# A nanobody against the exodeoxyribonuclease 7 small subunit

The target is the small subunit of exodeoxyribonuclease 7 from a Gemmatimonadota bacterium.

Target sequence: MADDEIQNNVTLEERLARLNEIVRNLEEDTIDLEVALELFEEGIQHVRGAQSILNNAELRVKELVGSNEDLEVQQLKDDS

The starting binder is a nanobody (VHH) that has no well-defined seat on the target in the model.

Starting design: EVQLVESGGGLVQAGGSLRLSCVASGIHVSVATLAWYRQPPGNERDWVATIMYKTPKYADSVKGRFTVSRDNAKNTLYLQMNSLEPEDTATYYCWDERKQIWGQGTLVTVSS

Co-folded model of the target and the binder:
């Protein structure tokens, strides 16, 4: 229910949604360079956060699934 | 260089209100993902609220009592705290997602 974890209360879905927003803003022809660089740098942090979430999910799936850890865990990541 | 400076903390009676400010430099508050955290005495930092793009999110313990907002002209993030309770006593910190940095904090003490 409530999340006790500190620092990174942002969900995977929220990070991906923000990444899509950032990409749309970066595609605008009129975007100021300084703002574009700020958005790009923030985007990198969301990628890192998403990767951390997926890595933790991979470990939890391995614990639940057992013997099929290597290849099937790779398939649980976004294939795009 | 990015800097975040919190202010507006102080002593307030239970049931009272207080508005905190986080003045930013080196970033554009209008596009940044910013958050408020708080650290109660002797405890870990707890998430309070995040503004990511248009919609803020709040911890369950503060929903309906706290509101975040931005003043883009002043490059400032605000936390309006209403109906304060003694358990809201903490040092409040502003945090920036891009640079992963904290402000120095501002102390809020709520007396009963």
């Amino acid at each position: 229910m409530a999340d006790d974890e500190i620092q990174n209360n942002v969900t995977l879905e929220e990070r991906l949604a923000r990444l899509n927003e950032i990409v749309r803003n970066l595609e605008e022809d009129t975007i100021d360079l300084e703002v574009a660089l700020e958005l790009f740098e923030e985007g990198i942090q969301h990628v890192r956060g998403a990767q951390s979430i997926l890595n933790n999910a991979e470990l939890r799936v391995k614990e639940l699934v057992g013997s099929n850890e290597d290849l099937e865990v790779q398939q649980l990541k976004d294939d795009s | 260089e990015v800097q975040l400076v919190e202010s507006g903390g102080g002593l307030v009676q239970a049931g009272g209100s207080l508005r905190l400010s986080c003045v930013a430099s080196g970033i554009h508050v209008s596009v940044a993902t910013l958050a408020w955290y708080r650290q109660p005495p002797g405890n870990e930092r707890d998430w309070v609220a995040t503004i990511m793009y248009k919609t803020p999110k709040y911890a369950d313990s503060v929903k309906g009592r706290f509101t975040v907002s931005r003043d883009n002209a002043k490059n400032t993030l605000y936390l309006q705290m209403n109906s304060l309770e003694p358990e809201d006593t903490a040092t409040y910190y502003c945090w920036d997602e891009r640079k992963q940095i904290w402000g120095q904090g501002t102390l809020v003490t709520v007396s009963s």

Structures and binding outcomes alike are computed predictions, with no experimental measurement behind them. Residues are numbered sequentially along each chain, not by an antibody scheme. Every swap is in the binder, and each trial is compared with the parent sequence, the best design up to that point.

Trial 1. R98T replaces a long, positively charged CDR3 side chain with a short polar one. With the parent unplaced, R98 has no assignable partner. The predicted outcome, relative to the parent sequence, is a loss. The variant is also unplaced, so contacts cannot explain the decline, and R98 stays.

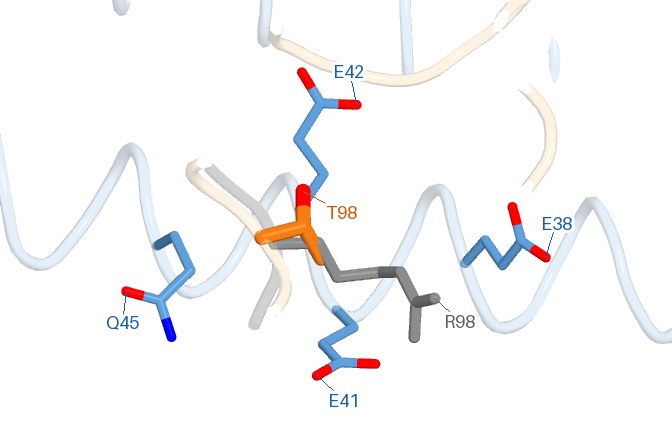
R98T near target E38, E41, E42 and Q45, with the old side chain gray, the new one orange and the target's residues blue. The close-ups each come from a single predicted structure, whose polar contacts are dashed; the text follows the consensus of the predictions, so the two can differ.

Trial 2. H28R/Y53N/E97L adds positive charge to CDR1, removes an aromatic ring from CDR2 and makes an acidic CDR3 position hydrophobic. None of the old residues has a known contact. In silico, affinity declines relative to the parent sequence. No reliable pose appears, and the three swaps are dropped without any one being singled out.

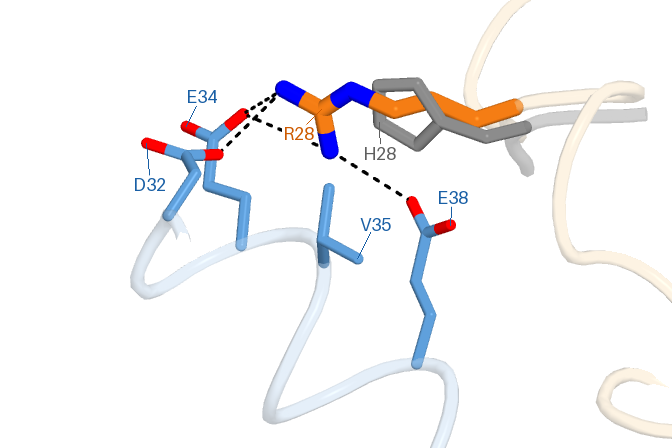
H28R with target D32, E34, V35 and E38.

Trial 3. M52R/R98N puts an arginine into CDR2 and takes one out of CDR3, at positions whose partners are undefined. The variant is expected to bind less tightly than the parent sequence. Moving the charge between loops does not settle the binder on the target, and neither swap is kept.

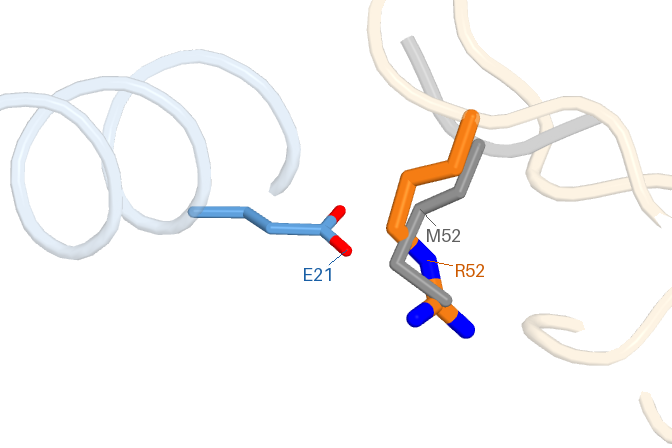
M52R with target E21, the old binder superimposed on the new pose.

Trial 4. V31A/T33S trims two branched CDR1 side chains, neither with an established contact. Against the parent sequence, predicted binding is weaker. Smaller side chains offer less surface for packing, but the placement is too uncertain to show whether that is the cause. The parent is retained.

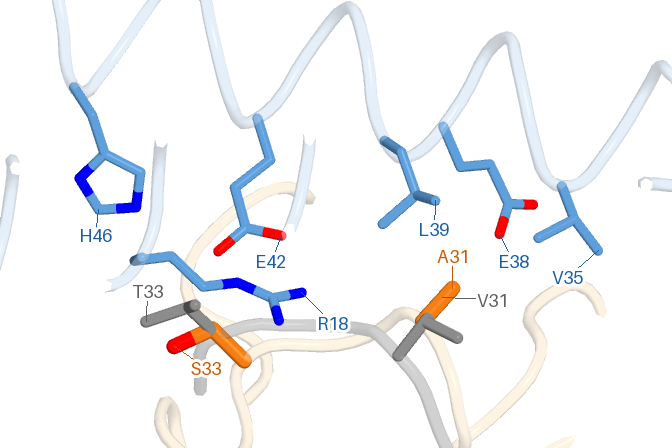
V31A/T33S with target R18, V35, E38, L39, E42 and H46.

Trial 5. H28F/Y53N/Q100H changes one residue in each CDR, exchanging histidine for a nonpolar ring, tyrosine for a small amide and glutamine for histidine. The old residues have no defined partners. This variant gives a predicted loss of affinity. Its position on the target remains unresolved, and the swaps are discarded.

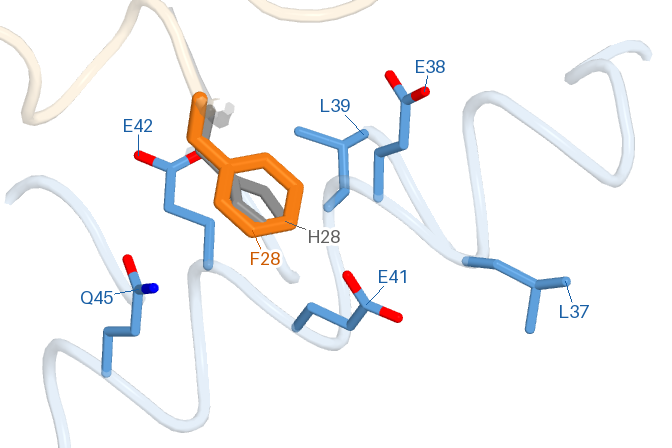
H28F with target L37, E38, L39, E41, E42 and Q45, the old binder superimposed on the new pose.

Trial 6. A32Y/E97Y/Q100S introduces tyrosines in CDR1 and CDR3 and shortens Q100, again where no contacts can be assigned. With these swaps, modelled binding weakens. Tyrosine is common in antibody interfaces, yet this combination yields no dependable pose and is not carried forward.

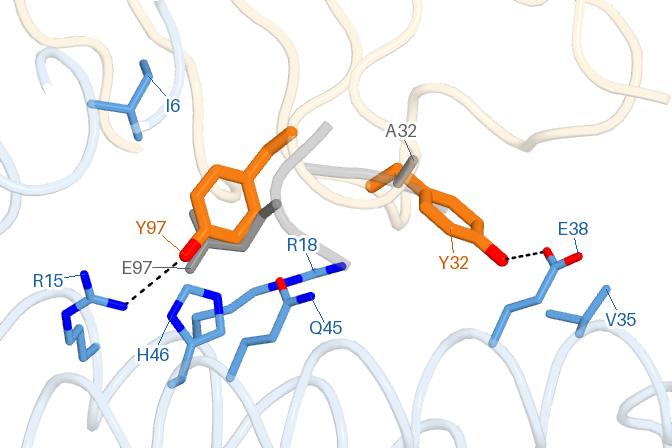
A32Y and E97Y with target I6, R15, R18, V35, E38, Q45 and H46.

Trial 7. T33Q/M52L/R98N lengthens a polar CDR1 residue, branches a hydrophobic CDR2 residue and removes a CDR3 charge. What the old side chains touch is unknown. The computed outcome against the parent sequence is a loss. There is no settled interface from which to read a reason, and the starting design remains the parent.

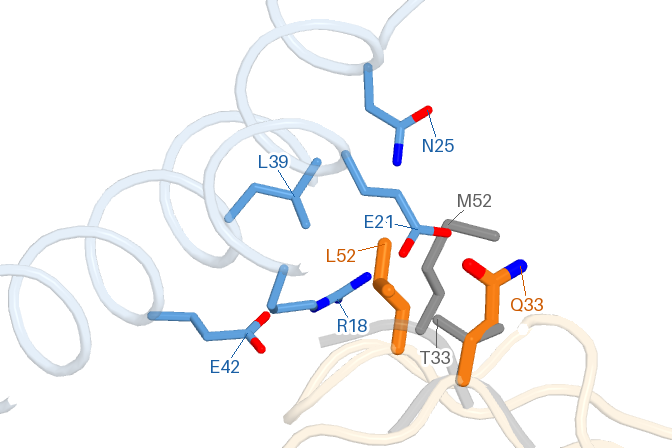
M52L and T33Q with target R18, E21, N25, L39 and E42, the old binder superimposed on the new pose.

Trial 8. I27L/K57P shifts the branch point of a CDR1 side chain and replaces a flexible CDR2 lysine with proline. Neither old residue has a defined partner. In silico, affinity improves over the parent sequence. The binder now has a credible pose, in which L27 grazes target E38 and P57 grazes target E14. Such light contacts hardly explain the gain. Proline may stiffen CDR2, or the lysine may have been unwelcome there, but the swaps are not tested separately. Both enter the parent sequence.

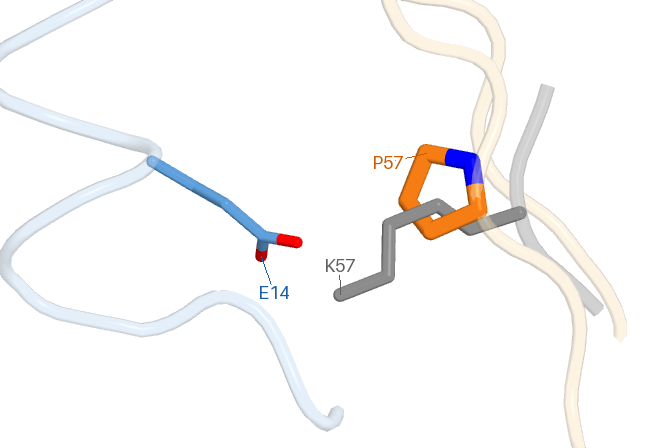
K57P beside target E14.

Trial 9. T33S/Y53D/R98Y alters a contact in each CDR. Binder T33 hydrogen-bonds to target R18 and E42, and binder Y53 lies against target R18 and E21. Binder R98 packs along target E38, E41 and E42, with a salt bridge to E41 and a backbone hydrogen bond to Q45. The variant is expected to bind far less tightly than the parent sequence. Its pose becomes unreliable. Plausibly, tyrosine cannot replace a positive charge among glutamates, while aspartate loses the ring's packing and brings negative charge near target E21. The shares of the three swaps are unknown, and all are dropped.

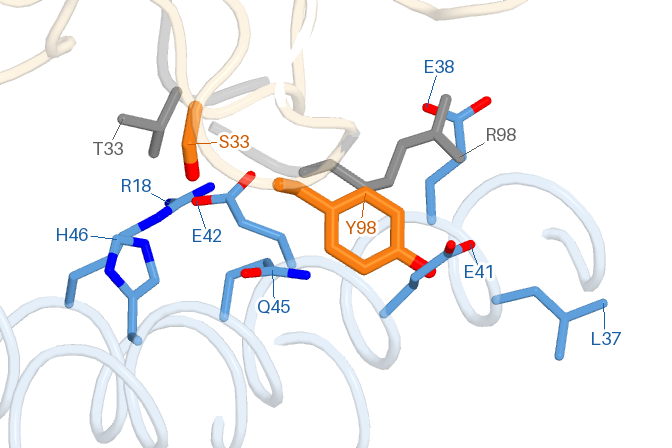
R98Y and T33S with target R18, L37, E38, E41, E42, Q45 and H46, the variant superimposed on the earlier design's pose.

Trial 10. V31I/M52I/P56V places β-branched hydrophobic residues at three positions in CDR1 and CDR2. Binder V31 rests on target V35 and L39 and makes a backbone hydrogen bond to R18. Binder M52 rests on target V10 and R18, while P56 has no steady partner. Against the parent sequence, predicted binding is much stronger. I31 keeps the backbone bond and packs against target E38 and L39, I52 meets target R15, R18 and H46, and V56 stays clear of the target. Elsewhere, binder T33 gains packing and a hydrogen bond with target H46, binder T50 reaches target V10, and binder H28 leaves target E34 and V35. The isoleucines may fit well against the target's helices, where even charged side chains offer nonpolar stems, though no swap can be credited alone. All three are carried forward.

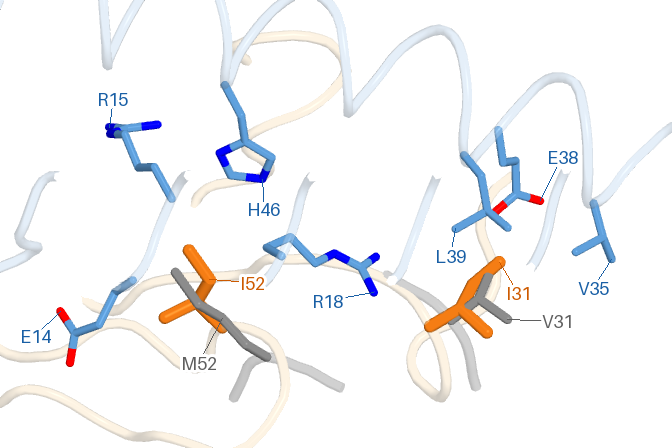
V31I and M52I with target E14, R15, R18, V35, E38, L39 and H46.

Trial 11. T33N/Y58F exchanges threonine for an amide and removes a tyrosine hydroxyl. Binder T33 hydrogen-bonds to target E42 and H46, and binder Y58 makes a backbone hydrogen bond to target N9. The variant gives a large predicted loss of affinity. It no longer docks convincingly. Since phenylalanine leaves the backbone chemistry intact, suspicion leans toward T33N, whose amide may not reach the partners of threonine's hydroxyl. Neither swap is kept.

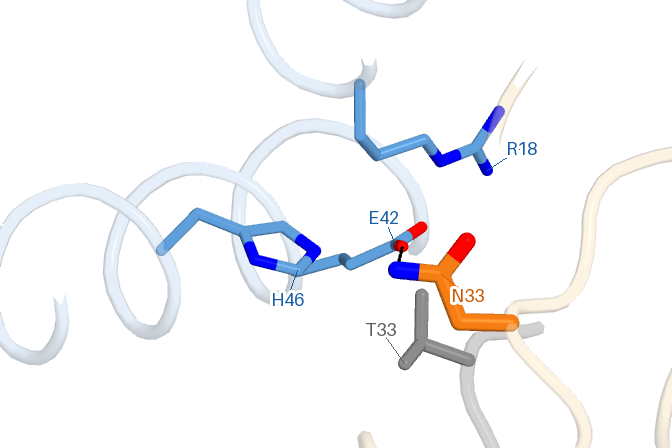
T33N with target R18, E42 and H46.

Trial 12. T33N/T55G/P57K combines the same CDR1 swap with two in CDR2. T33 is bonded as before, binder T55 hydrogen-bonds to target E14, and binder P57 lies against target N9, V10 and E14. With these swaps, modelled binding weakens sharply. The pose is again lost. Glycine removes a hydroxyl, and both CDR2 swaps could loosen the loop, so this trial cannot convict T33N alone. The parent stands.

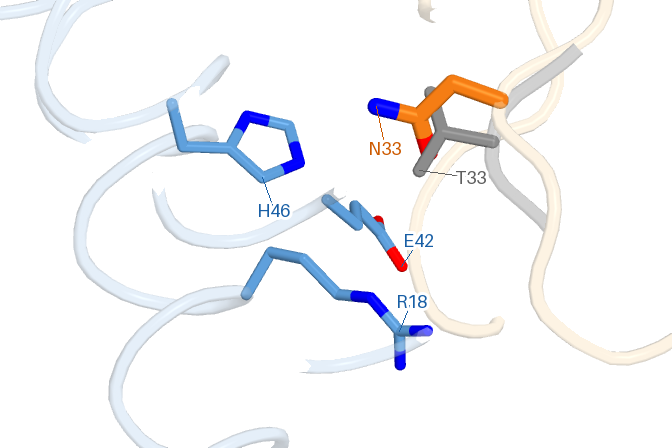
T33N among target R18, E42 and H46.

Trial 13. Q100N shortens a CDR3 amide side chain by one methylene group. Binder Q100 packs against target Q45. The predicted outcome, relative to the parent sequence, is a gain. N100 only brushes target I6, but the surrounding interface adjusts. Binder Y37 and T50 gain hydrogen bonds to the backbone of target Q7 and N8, respectively, and binder I31 adds packing on target E42. In exchange, binder Y53 leaves target A17, P57 leaves target V10, and T55 loses its bond to target E14. The shorter side chain may let the target's N-terminal loop settle against the binder. Q100N joins the parent sequence.

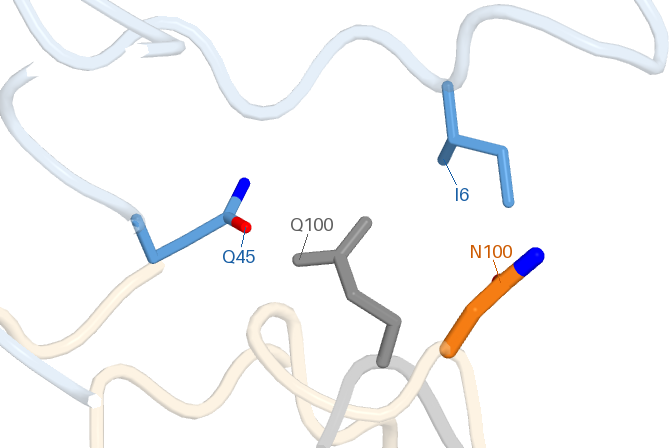
Q100N with target I6 and Q45.

Trial 14. S30A removes the hydroxyl from a CDR1 serine that only skims target R18. In silico, affinity falls far below that of the parent sequence. A30 has no lasting target contact. Binder I31 loses its packing on target E42 and binder R98 its salt bridge to that residue, although binder K99 gains a salt bridge to target E41. The serine's own contact is too faint to explain so large a drop, and its hydroxyl may instead help shape CDR1. S30 stays.

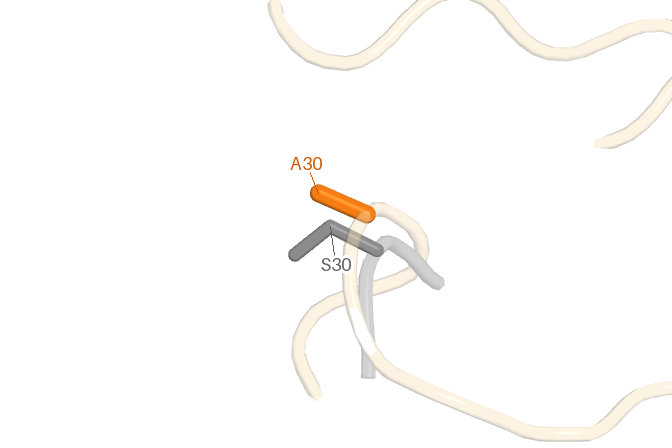
S30A, with no target residue close enough to be drawn.

Trial 15. S30H/T55P/N100S changes one residue in each CDR. Binder S30 and N100 lightly touch target R18 and I6, respectively, and binder T55 packs against target E14. The variant is expected to bind far less tightly than the parent sequence. No trustworthy pose survives. A bulky ring at position 30 or a proline at 55 could distort its loop, but the effects cannot be separated, and the set is dropped.

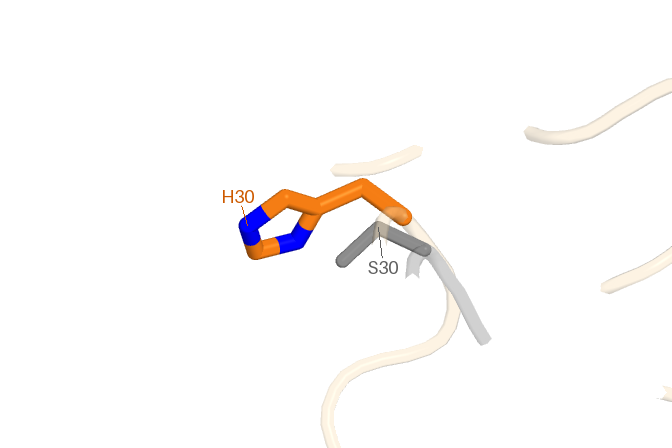
S30H, with no target residue near enough to appear.

Trial 16. L27F/I31P places an aromatic ring and a proline in CDR1. Binder L27 grazes target E38, while binder I31 packs against target E38, L39 and E42 and makes a backbone hydrogen bond to R18. Against the parent sequence, predicted binding is much weaker. F27 finds no steady partner, and P31 only packs on target R18. Binder H28 loses its hydrogen bonds and packing with target E38, though binder T55 regains its bond to target E14. Proline restricts the backbone and lacks an amide hydrogen, so it may unseat CDR1, with F27 possibly contributing. Both swaps are discarded.

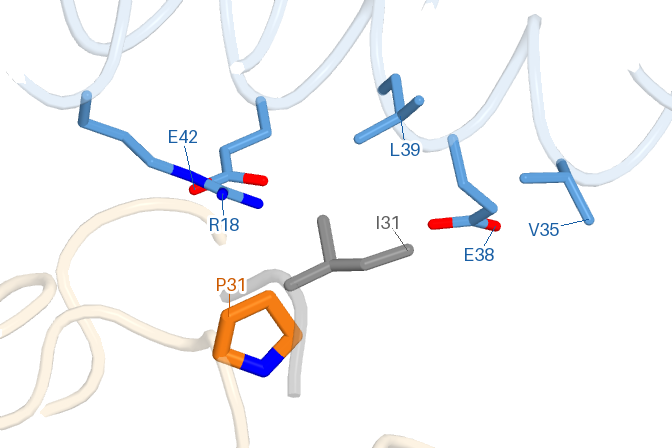
I31P with target R18, V35, E38, L39 and E42.

Trial 17. T33N/I52D changes two residues that meet target H46. Binder T33 also bonds to target E42, and binder I52 is surrounded by target V10, E14, R15 and R18. The variant gives a large predicted loss of affinity. The binder loses its defined position. Despite the nearby arginines, aspartate is probably costly to bury where a hydrophobic side chain sat, but T33N is also present in the large losses of trials 11 and 12 and could suffice. The parent is unchanged.

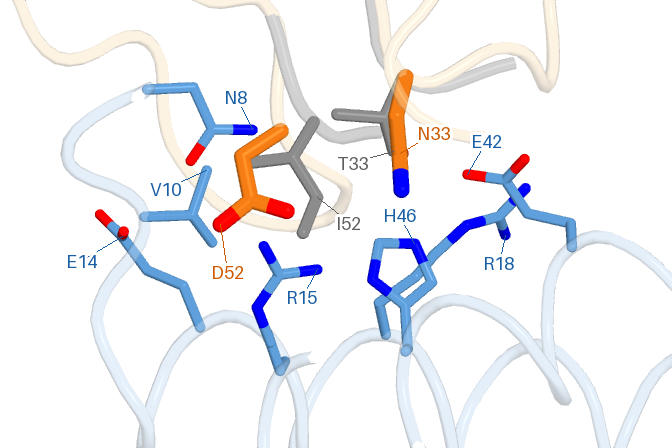
I52D and T33N with target N8, V10, E14, R15, R18, E42 and H46, the variant superimposed on the earlier design's pose.

Trial 18. P57R/W95Y adds a long, charged side chain to CDR2 and shrinks an aromatic one in CDR3. Binder P57 lightly touches target N9 and E14, and binder W95 packs against target I6 and N8. With these swaps, modelled binding weakens sharply. The placement becomes uncertain. Tyrosine may cover the target's loop less well than tryptophan, and arginine may suit position 57 as poorly as lysine appears to. Neither is adopted.

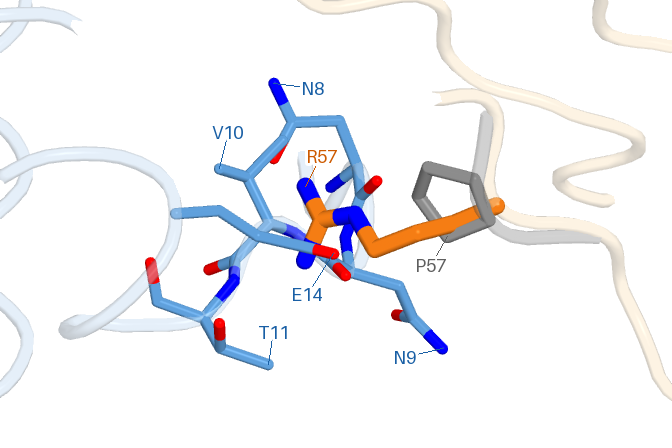
P57R with target N8, N9, V10, T11 and E14.

Trial 19. S30N/T55V/P57V puts an amide in CDR1 and two valines in CDR2. Binder S30 skims target R18, T55 packs against target E14, and P57 brushes target N9 and E14. The computed outcome against the parent sequence is a loss. The pose holds, with N30 still skimming target R18, V55 only grazing target E14 and V57 packing on target N9. However, binder Y37 and T50 lose their bonds to the backbone of target Q7 and N8, and binder I52 leaves target V10. A looser hold on that loop is a likely cause, though it cannot be traced to one swap. The parent is kept.

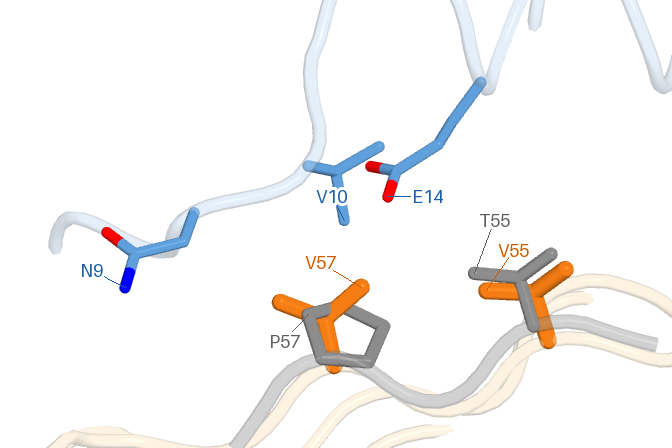
P57V and T55V with target N9, V10 and E14.

The best design overall is the one from trial 13, carrying I27L/V31I/M52I/P56V/K57P/Q100N. It is predicted to bind far better than the start, and its interface is modelled with confidence.

Final design: EVQLVESGGGLVQAGGSLRLSCVASGLHVSIATLAWYRQPPGNERDWVATIIYKTVPYADSVKGRFTVSRDNAKNTLYLQMNSLEPEDTATYYCWDERKNIWGQGTLVTVSS

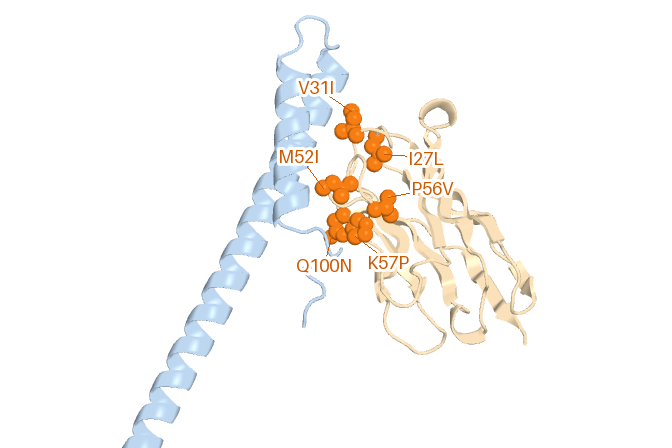
The whole final complex, with the target pale blue, the binder pale orange and the side chains that differ from the start as orange spheres.

The predictions favor a binder that covers the target's helices while holding its N-terminal loop. On the helices, they favor branched hydrophobic side chains at binder positions 31 and 52, the first against target E38, L39 and E42 and the second against target E14, R15, R18 and H46. Matched polar groups surround this packing. Binder T33 hydrogen-bonds to target E42 and H46, H28 to target E38, and the aromatic Y53 to target E21 while lying against R18. Binder R98 forms salt bridges with target E38 and E42, and binder E97 with target R15.

For the loop from target I6 to V10, the model favors aromatic support from binder Y37, W47, W95 and W102, with Y37, W47 and T50 hydrogen-bonding to the loop's backbone. It also favors keeping proline at 57, serine at 30 and asparagine at 100, although these residues touch the target only lightly.

The clearest swap to avoid is S30A, a large predicted loss on its own. The predictions also argue against replacing T33 or R98, shrinking W95, or placing proline at 31, aspartate at 52 or a long basic residue at 57. Most of these appear only alongside other swaps, so their individual costs remain inferences.